# Reading the interface of a minibinder for a Weissella DUF2187 protein

The surface that the binder covered on its target, a DUF2187 domain-containing protein from Weissella, combined strands bearing aromatic and aliphatic side chains with loops rich in prolines and acidic residues. The 72-residue minibinder lay across it using its second and third helices and the loop between them. All structures and binding outcomes described here were computed, and none was measured.

Target sequence: MQDYELQVGDLAHCDEAKGIDRPFIGKVVRCEGQTYDMEVVYIPDLTHANASLLHTQVQVAKTASAPFANKADVPFM

Starting binder sequence: SNLENMSHKELIRELERTIRIIRERLSNSPPGRGLEQFARRILSLAQEGEMSTEELRMYVRYIIQQARRALA

Predicted starting complex, target first:
């Protein structure tokens, strides 16, 4: 739990955010108390036409985010 | 891929099986627990009827790929 605190630049699996009702991959832009500001870098569900959400910034609760094991695991990065 | 021909119910079963593998093999680290949390969110949406079969197939494919890479 606490041993996975994310830092700016880290990638994370995100469960949801305001305006995004599907899990996605974010990159931490800023850490703010109990939330992260995340850049949306990937959404596996292409059938929702979620492309307009890519590279937008969203606020994600720390409890809704988790570390990414390997940056090379992100399909487009 | 075998996923291409799976029905909605078959994809849910495949996701449940994948979640068990993640829990059994990867849950000793924060990234593995994170992948499990991500997968369980998808399972919840799929079981509640909030996700189409095509959406579910894409997420199951992604989750299997991430689990396989983590086990390699």
């Amino acid at each position: 739990m606490q041993d996975y605190e994310l830092q700016v630049g880290d990638l994370a699996h995100c469960d949801e955010a305001k305006g995004i009702d599907r899990p996605f991959i974010g990159k931490v832009v800023r850490c703010e108390g109990q939330t992260y500001d995340m850049e949306v870098v990937y959404i596996p569900d292409l059938t929702h036409a979620n492309a307009s959400l890519l590279h937008t910034q969203v606020q994600v609760a720390k409890t809704a985010s988790a570390p990414f094991a390997n940056k090379a695991d992100v399909p487009f990065m | 891929s075998n996923l291409e021909n799976m029905s909605h119910k078959e994809l849910i079963r495949e996701l449940e099986r994948t979640i068990r593998i993640i829990r059994e093999r990867l849950s000793n680290s924060p990234p593995g627990r994170g992948l499990e949390q991500f997968a369980r969110r998808i399972l919840s949406l799929a079981q509640e009827g909030e996700m189409s079969t095509e959406e579910l197939r894409m997420y199951v494919r992604y989750i299997i790929q991430q689990a396989r890479r983590a086990l390699a």

Each design was made from the current lead, the best-ranked sequence up to that point, and compared with it.

## The helices facing target Asp15 and Tyr42

The first design carried Q37R in helix 2. Binder Gln37 had rested against target Asp15, hydrogen bonding to it and to the backbone of Thr63. The substitution could be thought of as a predicted upgrade to binding, and this design became the current lead. Arg37 formed a salt bridge with Asp15 and a hydrogen bond to the backbone of target Ser65. Pairing the acid with a positive charge probably supplied the gain.

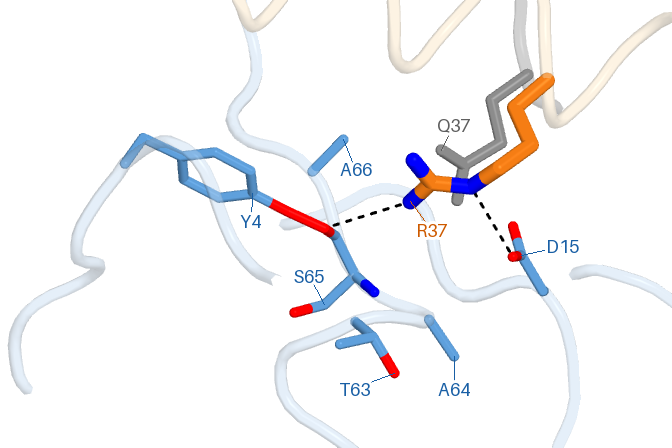
Q37R near target Asp15, Thr63 and Ser65, with the old side chain in gray, the new one in orange and target residues in blue. Each close-up shows one of several predicted models, with close polar atoms joined by dashes; the text goes by what most predictions agree on, which may be fewer bonds.

In helix 3, Y62K replaced a tyrosine that hydrogen bonded to target His13 and lay against His13, Ile25, Tyr42 and Pro44. With this substitution, the complex was predicted to form far less readily. No reliable binding arrangement emerged, perhaps because a flexible, charged lysine was a poor substitute for a ring on this largely nonpolar patch.

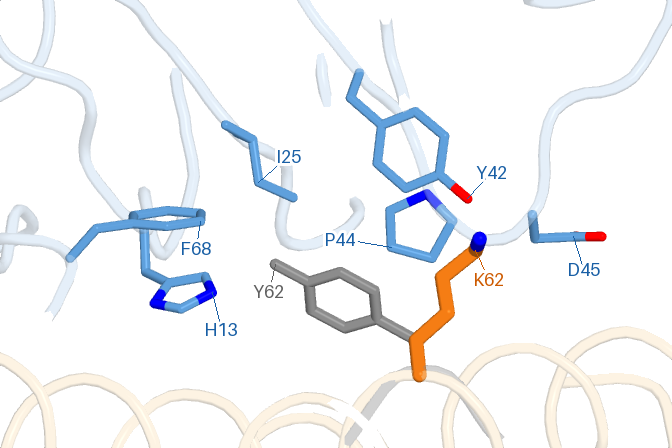
Y62K, laid onto the earlier design's pose, beside target His13, Ile25, Tyr42 and Pro44.

R33E and R37F together changed two helix 2 arginines, which had formed salt bridges with target Asp3 and Asp15, respectively. Basically, the pair pushed predicted binding sharply downward. The binder could not be placed with confidence. Losing both bridges and setting a glutamate near Asp3 plausibly hurt, although the two effects could not be separated.

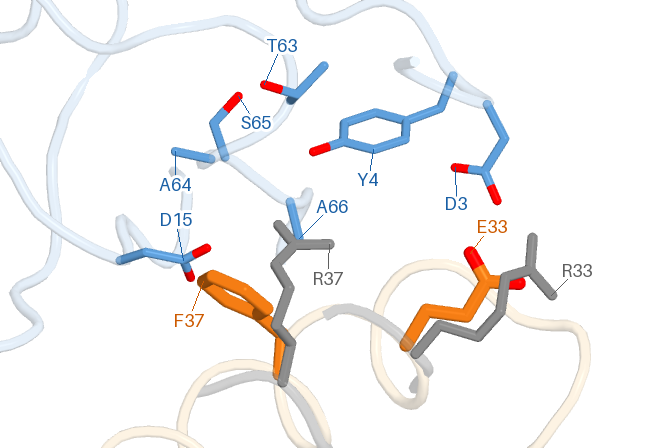
R33E and R37F, overlaid on the earlier pose, near target Asp3 and Asp15.

## Around target Glu16, Arg22 and Pro23

L45H altered a helix 2 leucine that leaned on target Arg22. The variant behaved as a severely compromised binder in the predictions. Its position on the target was uncertain, but leucine may have suited the hydrocarbon stem of Arg22 better than a polar ring did.

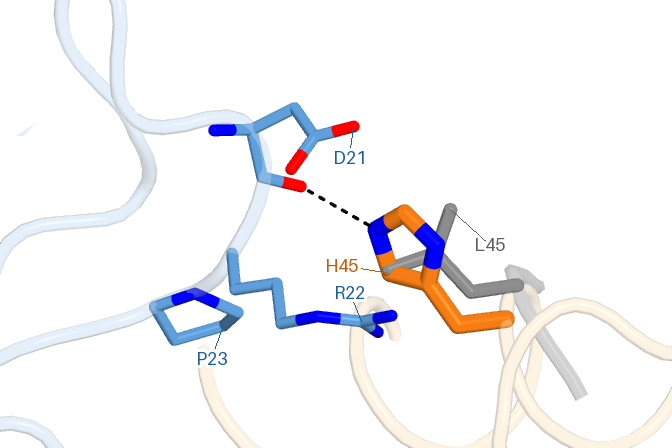
L45H beside target Asp21, Arg22 and Pro23.

One helical turn away, R41S shortened a side chain that formed a salt bridge with target Glu16 and touched Pro23. This amounted to a large downgrade to predicted binding. No dependable complex was obtained, and serine was presumably too short to replace either interaction.

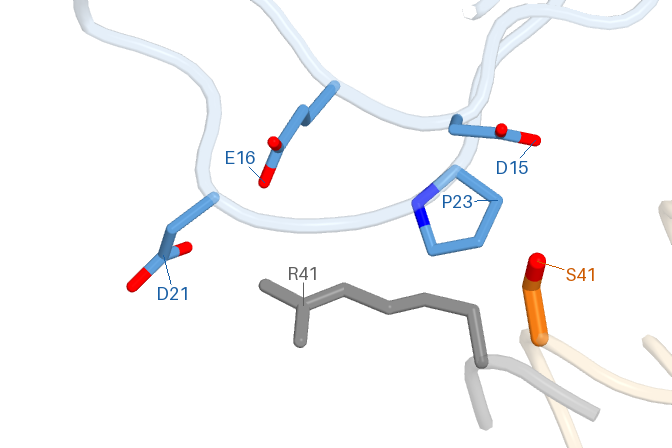
R41S near target Glu16 and Pro23.

The next design combined R37K with E55Y. Binder Arg37 had engaged target Asp15 and Ser65, while Glu55 in helix 3 formed a salt bridge with target Arg22 and sat against the like-charged Asp45. When the binder underwent both substitutions, its complex was expected to form much less readily. The new contacts were unresolved. Any relief of repulsion may have been outweighed by losing the Arg22 bridge, by lysine's more limited hydrogen bonding, or by both.

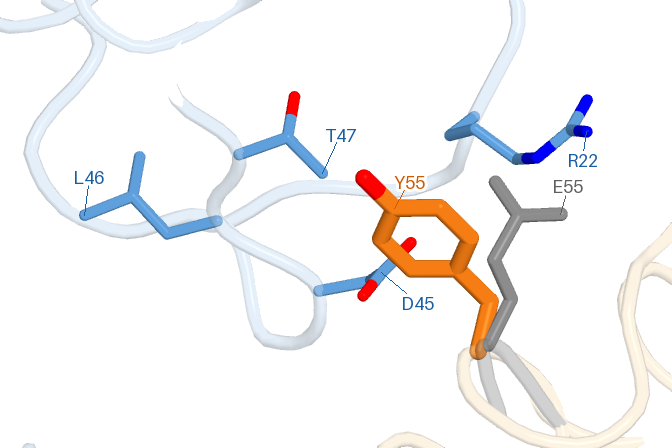
E55Y, placed on the earlier pose, near target Arg22 and Asp45.

## Target Ala66 and the binder's loop and helices

G34V added a side chain in helix 2 where glycine had only grazed target Ala66. In essence, it drove computed binding steeply downward. No trustworthy pose remained. The helix probably passed too close to the target here to admit a branched valine, a reminder that a residue with little contact can still matter.

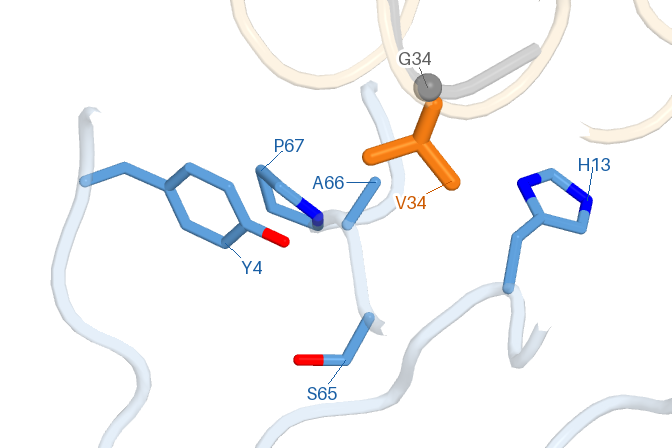
G34V, superimposed on the earlier pose, near target Ser65, Ala66 and Pro67.

E50K and Y62F came together. Glu50, in the binder's loop, had made a backbone hydrogen bond to target Arg22, and Tyr62 occupied the patch beside target His13. The variant behaved as an improved binder in the predictions and became the current lead, retaining Arg37. Lys50 kept the backbone bond. Phe62 gave up His13, stayed against target Ile25, Tyr42 and Pro44, and reached Phe68.

Elsewhere, binder Arg37 gained contacts with target Thr63 and Ala64, and binder Gln66 with Phe68, while binder Pro31 and Phe38 lost touch with Pro67 and Ile25, respectively. A less polar ring may have suited the patch, and lysine the acidic target, but neither substitution was tested alone.

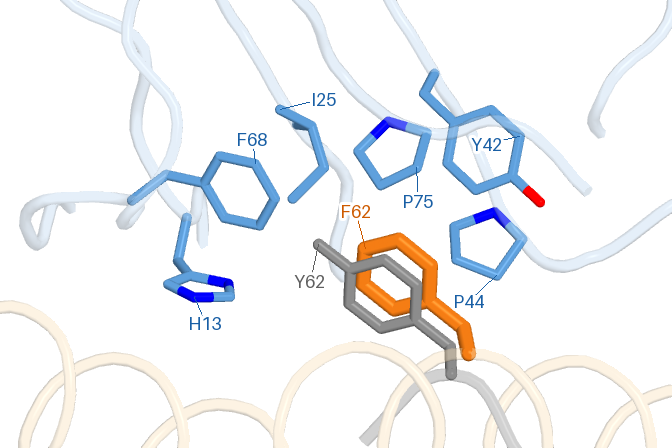
Y62F among target His13, Ile25, Tyr42, Pro44 and Phe68.

## The start of helix 2 and its neighbours

P31A and R33P changed binder Pro31, which touched target Ala69, and Arg33, which had no persistent partner in this lead. The pair was best thought of as a major downgrade to modelled binding. There was no convincing pose to inspect, but moving a proline farther into the helix could have distorted its first turn.

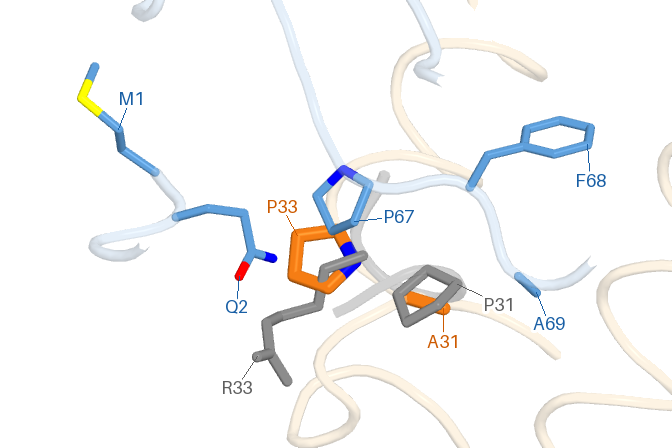
P31A and R33P near target Gln2, Pro67 and Ala69.

R33L replaced the same arginine, this time alongside F38Y, where binder Phe38 nestled against target His13, Pro23 and Phe24. With both in place, the complex was predicted to assemble far less readily. Its geometry was uncertain. Burying a hydroxyl without a partner was one possible cost, and removing a positive charge was another.

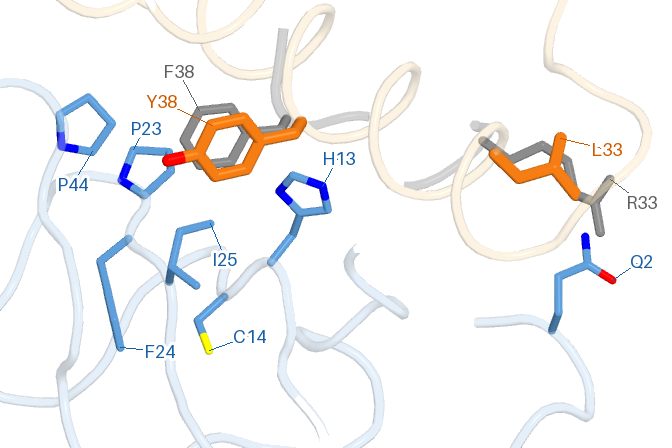
F38Y and R33L with target Gln2, His13, Pro23 and Phe24.

P31E was paired with M58Q in helix 3. The original binder residues touched target Ala69 and Asp45, respectively. Basically, the pair moved predicted binding neither up nor down, and it was not carried forward. Glu31 kept Ala69 and added target Pro67, while Gln58 still met Asp45, suggesting that both sites could accommodate polar side chains.

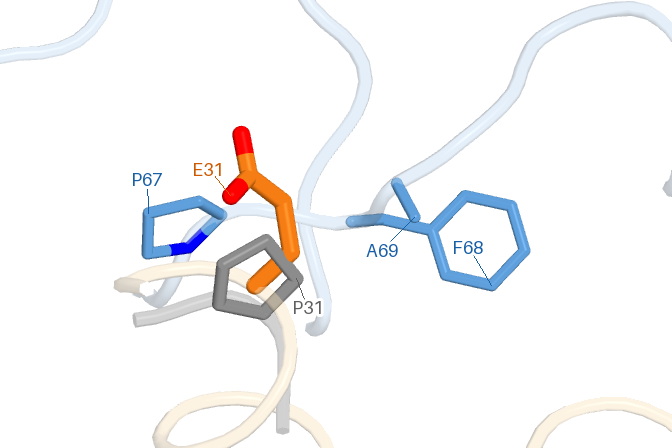
P31E beside target Pro67, Phe68 and Ala69.

## The end of helix 3

R69E reversed the charge of binder Arg69, which had no lasting target contact in the current lead. The variant behaved as a roughly equivalent binder in the predictions, so the lead stayed unchanged. Glu69 found no regular partner either, consistent with charge mattering little here.

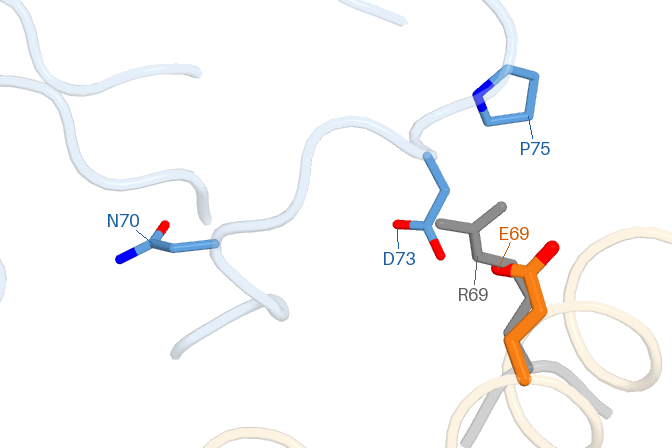
R69E near target Asn70, Asp73 and Pro75.

R69Y put an aromatic ring in place of that same unengaged arginine. It counted as a large downgrade to predicted binding. Tyr69 also made no stable contact, while binder Arg37 settled against target Asp15 and binder Met51 left target Arg22. These small shifts did not explain the loss.

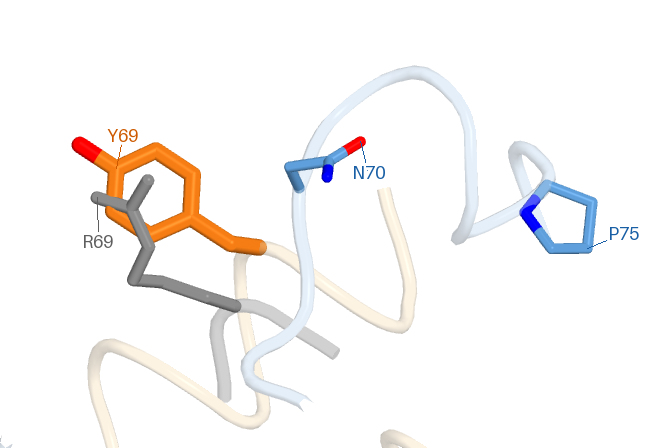
R69Y near target Asn70 and Pro75.

## The nonpolar surface around target Pro23 and Ile25

F38L exchanged the binder ring lying on target His13, Pro23 and Phe24 for a branched side chain. After this substitution, the complex was expected to form far less readily. The binder had no well-defined placement. Since leucine is also hydrophobic, the ring's size and flat shape probably mattered.

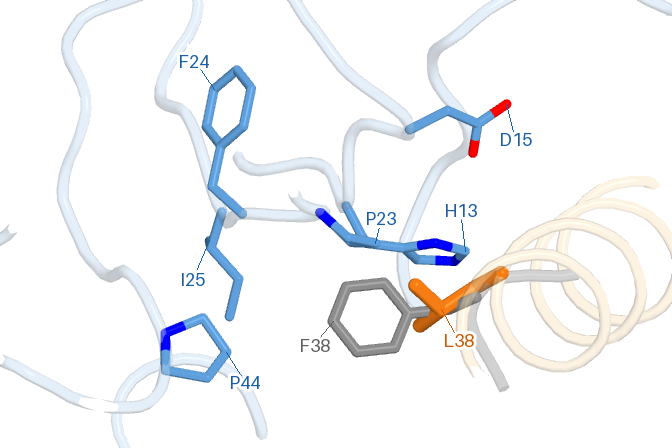
F38L among target His13, Pro23, Phe24 and Ile25.

R37A and F62L trimmed two binder residues: Arg37, which engaged target Asp15, Thr63 and Ala64, and Phe62, which covered Ile25, Tyr42, Pro44 and Phe68. Together they pushed modelled binding far downward. No credible arrangement was found, and the lost salt bridge, the lost ring or both could have been responsible.

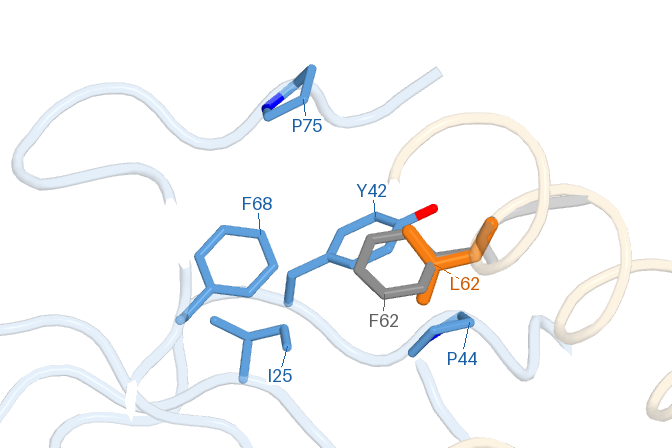
F62L, laid onto the earlier pose, beside target Ile25, Tyr42, Pro44 and Phe68.

F62D changed only the binder ring on that patch. In the predictions, the variant behaved as a badly compromised binder. Its contacts could not be assigned reliably, but as with lysine earlier, a charged group was probably costly to strip of water against a nonpolar surface.

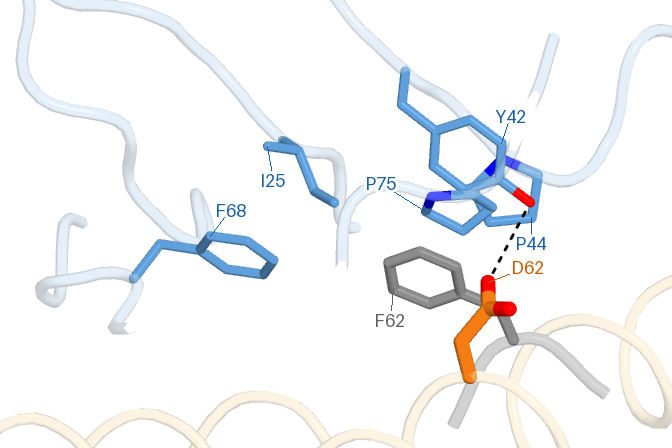
F62D beside target Ile25, Tyr42, Pro44 and Phe68.

I42S placed a small polar residue in helix 2, where isoleucine had pressed against target Pro23. It could be thought of as a large upgrade to predicted binding, and the design became the current lead. Ser42 only brushed Pro23, while binder Phe38 regained target Ile25. Binder Met51 lost contact with target Arg22, as did binder Tyr59 with Asp45. Removing bulk may have let Phe38 seat more fully, though the contacts alone did not account for so large a gain.

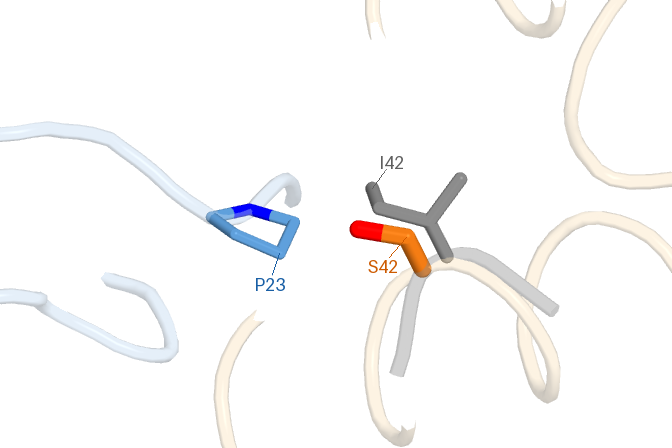
I42S beside target Pro23.

## The interface as a whole

The best design overall carried Q37R, I42S, E50K and Y62F. It ranked far above the starting design in predicted binding, and its interface was modelled with confidence.

Final binder sequence: SNLENMSHKELIRELERTIRIIRERLSNSPPGRGLERFARRSLSLAQEGKMSTEELRMYVRFIIQQARRALA

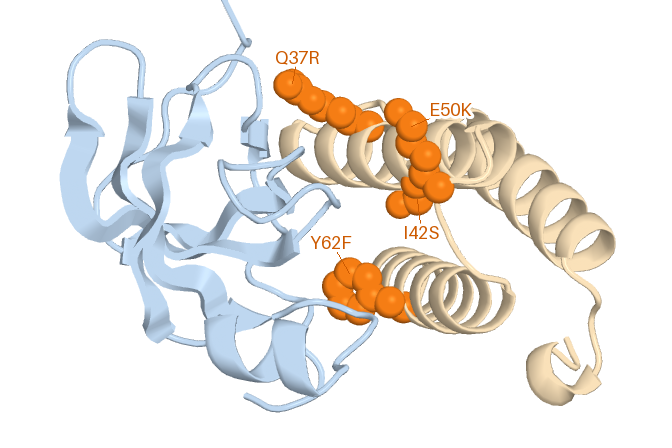
The whole final complex, with the target in pale blue, the binder in pale orange and side chains that differ from the start as orange spheres.

The predictions favored phenylalanines at binder positions 38 and 62, covering the target's nonpolar surface around Pro23, Ile25 and Pro44. Beside them, they favored arginines at 37 and 41 to pair with target Asp15 and Glu16, leucine at 45 against Arg22, and small residues at 34 and 42, namely glycine and serine. Binder Glu55, Tyr59 and the backbone of Lys50 also met target Arg22, although their individual worth was not isolated.

Polar replacements appeared tolerable at binder positions 31 and 58, and position 69 accepted glutamate but not tyrosine. The other changes to avoid, as far as the predictions showed, were a charge at 62, leucine in place of the ring at 38, added bulk at 34, histidine at 45 and loss of the long, positive side chain at 41.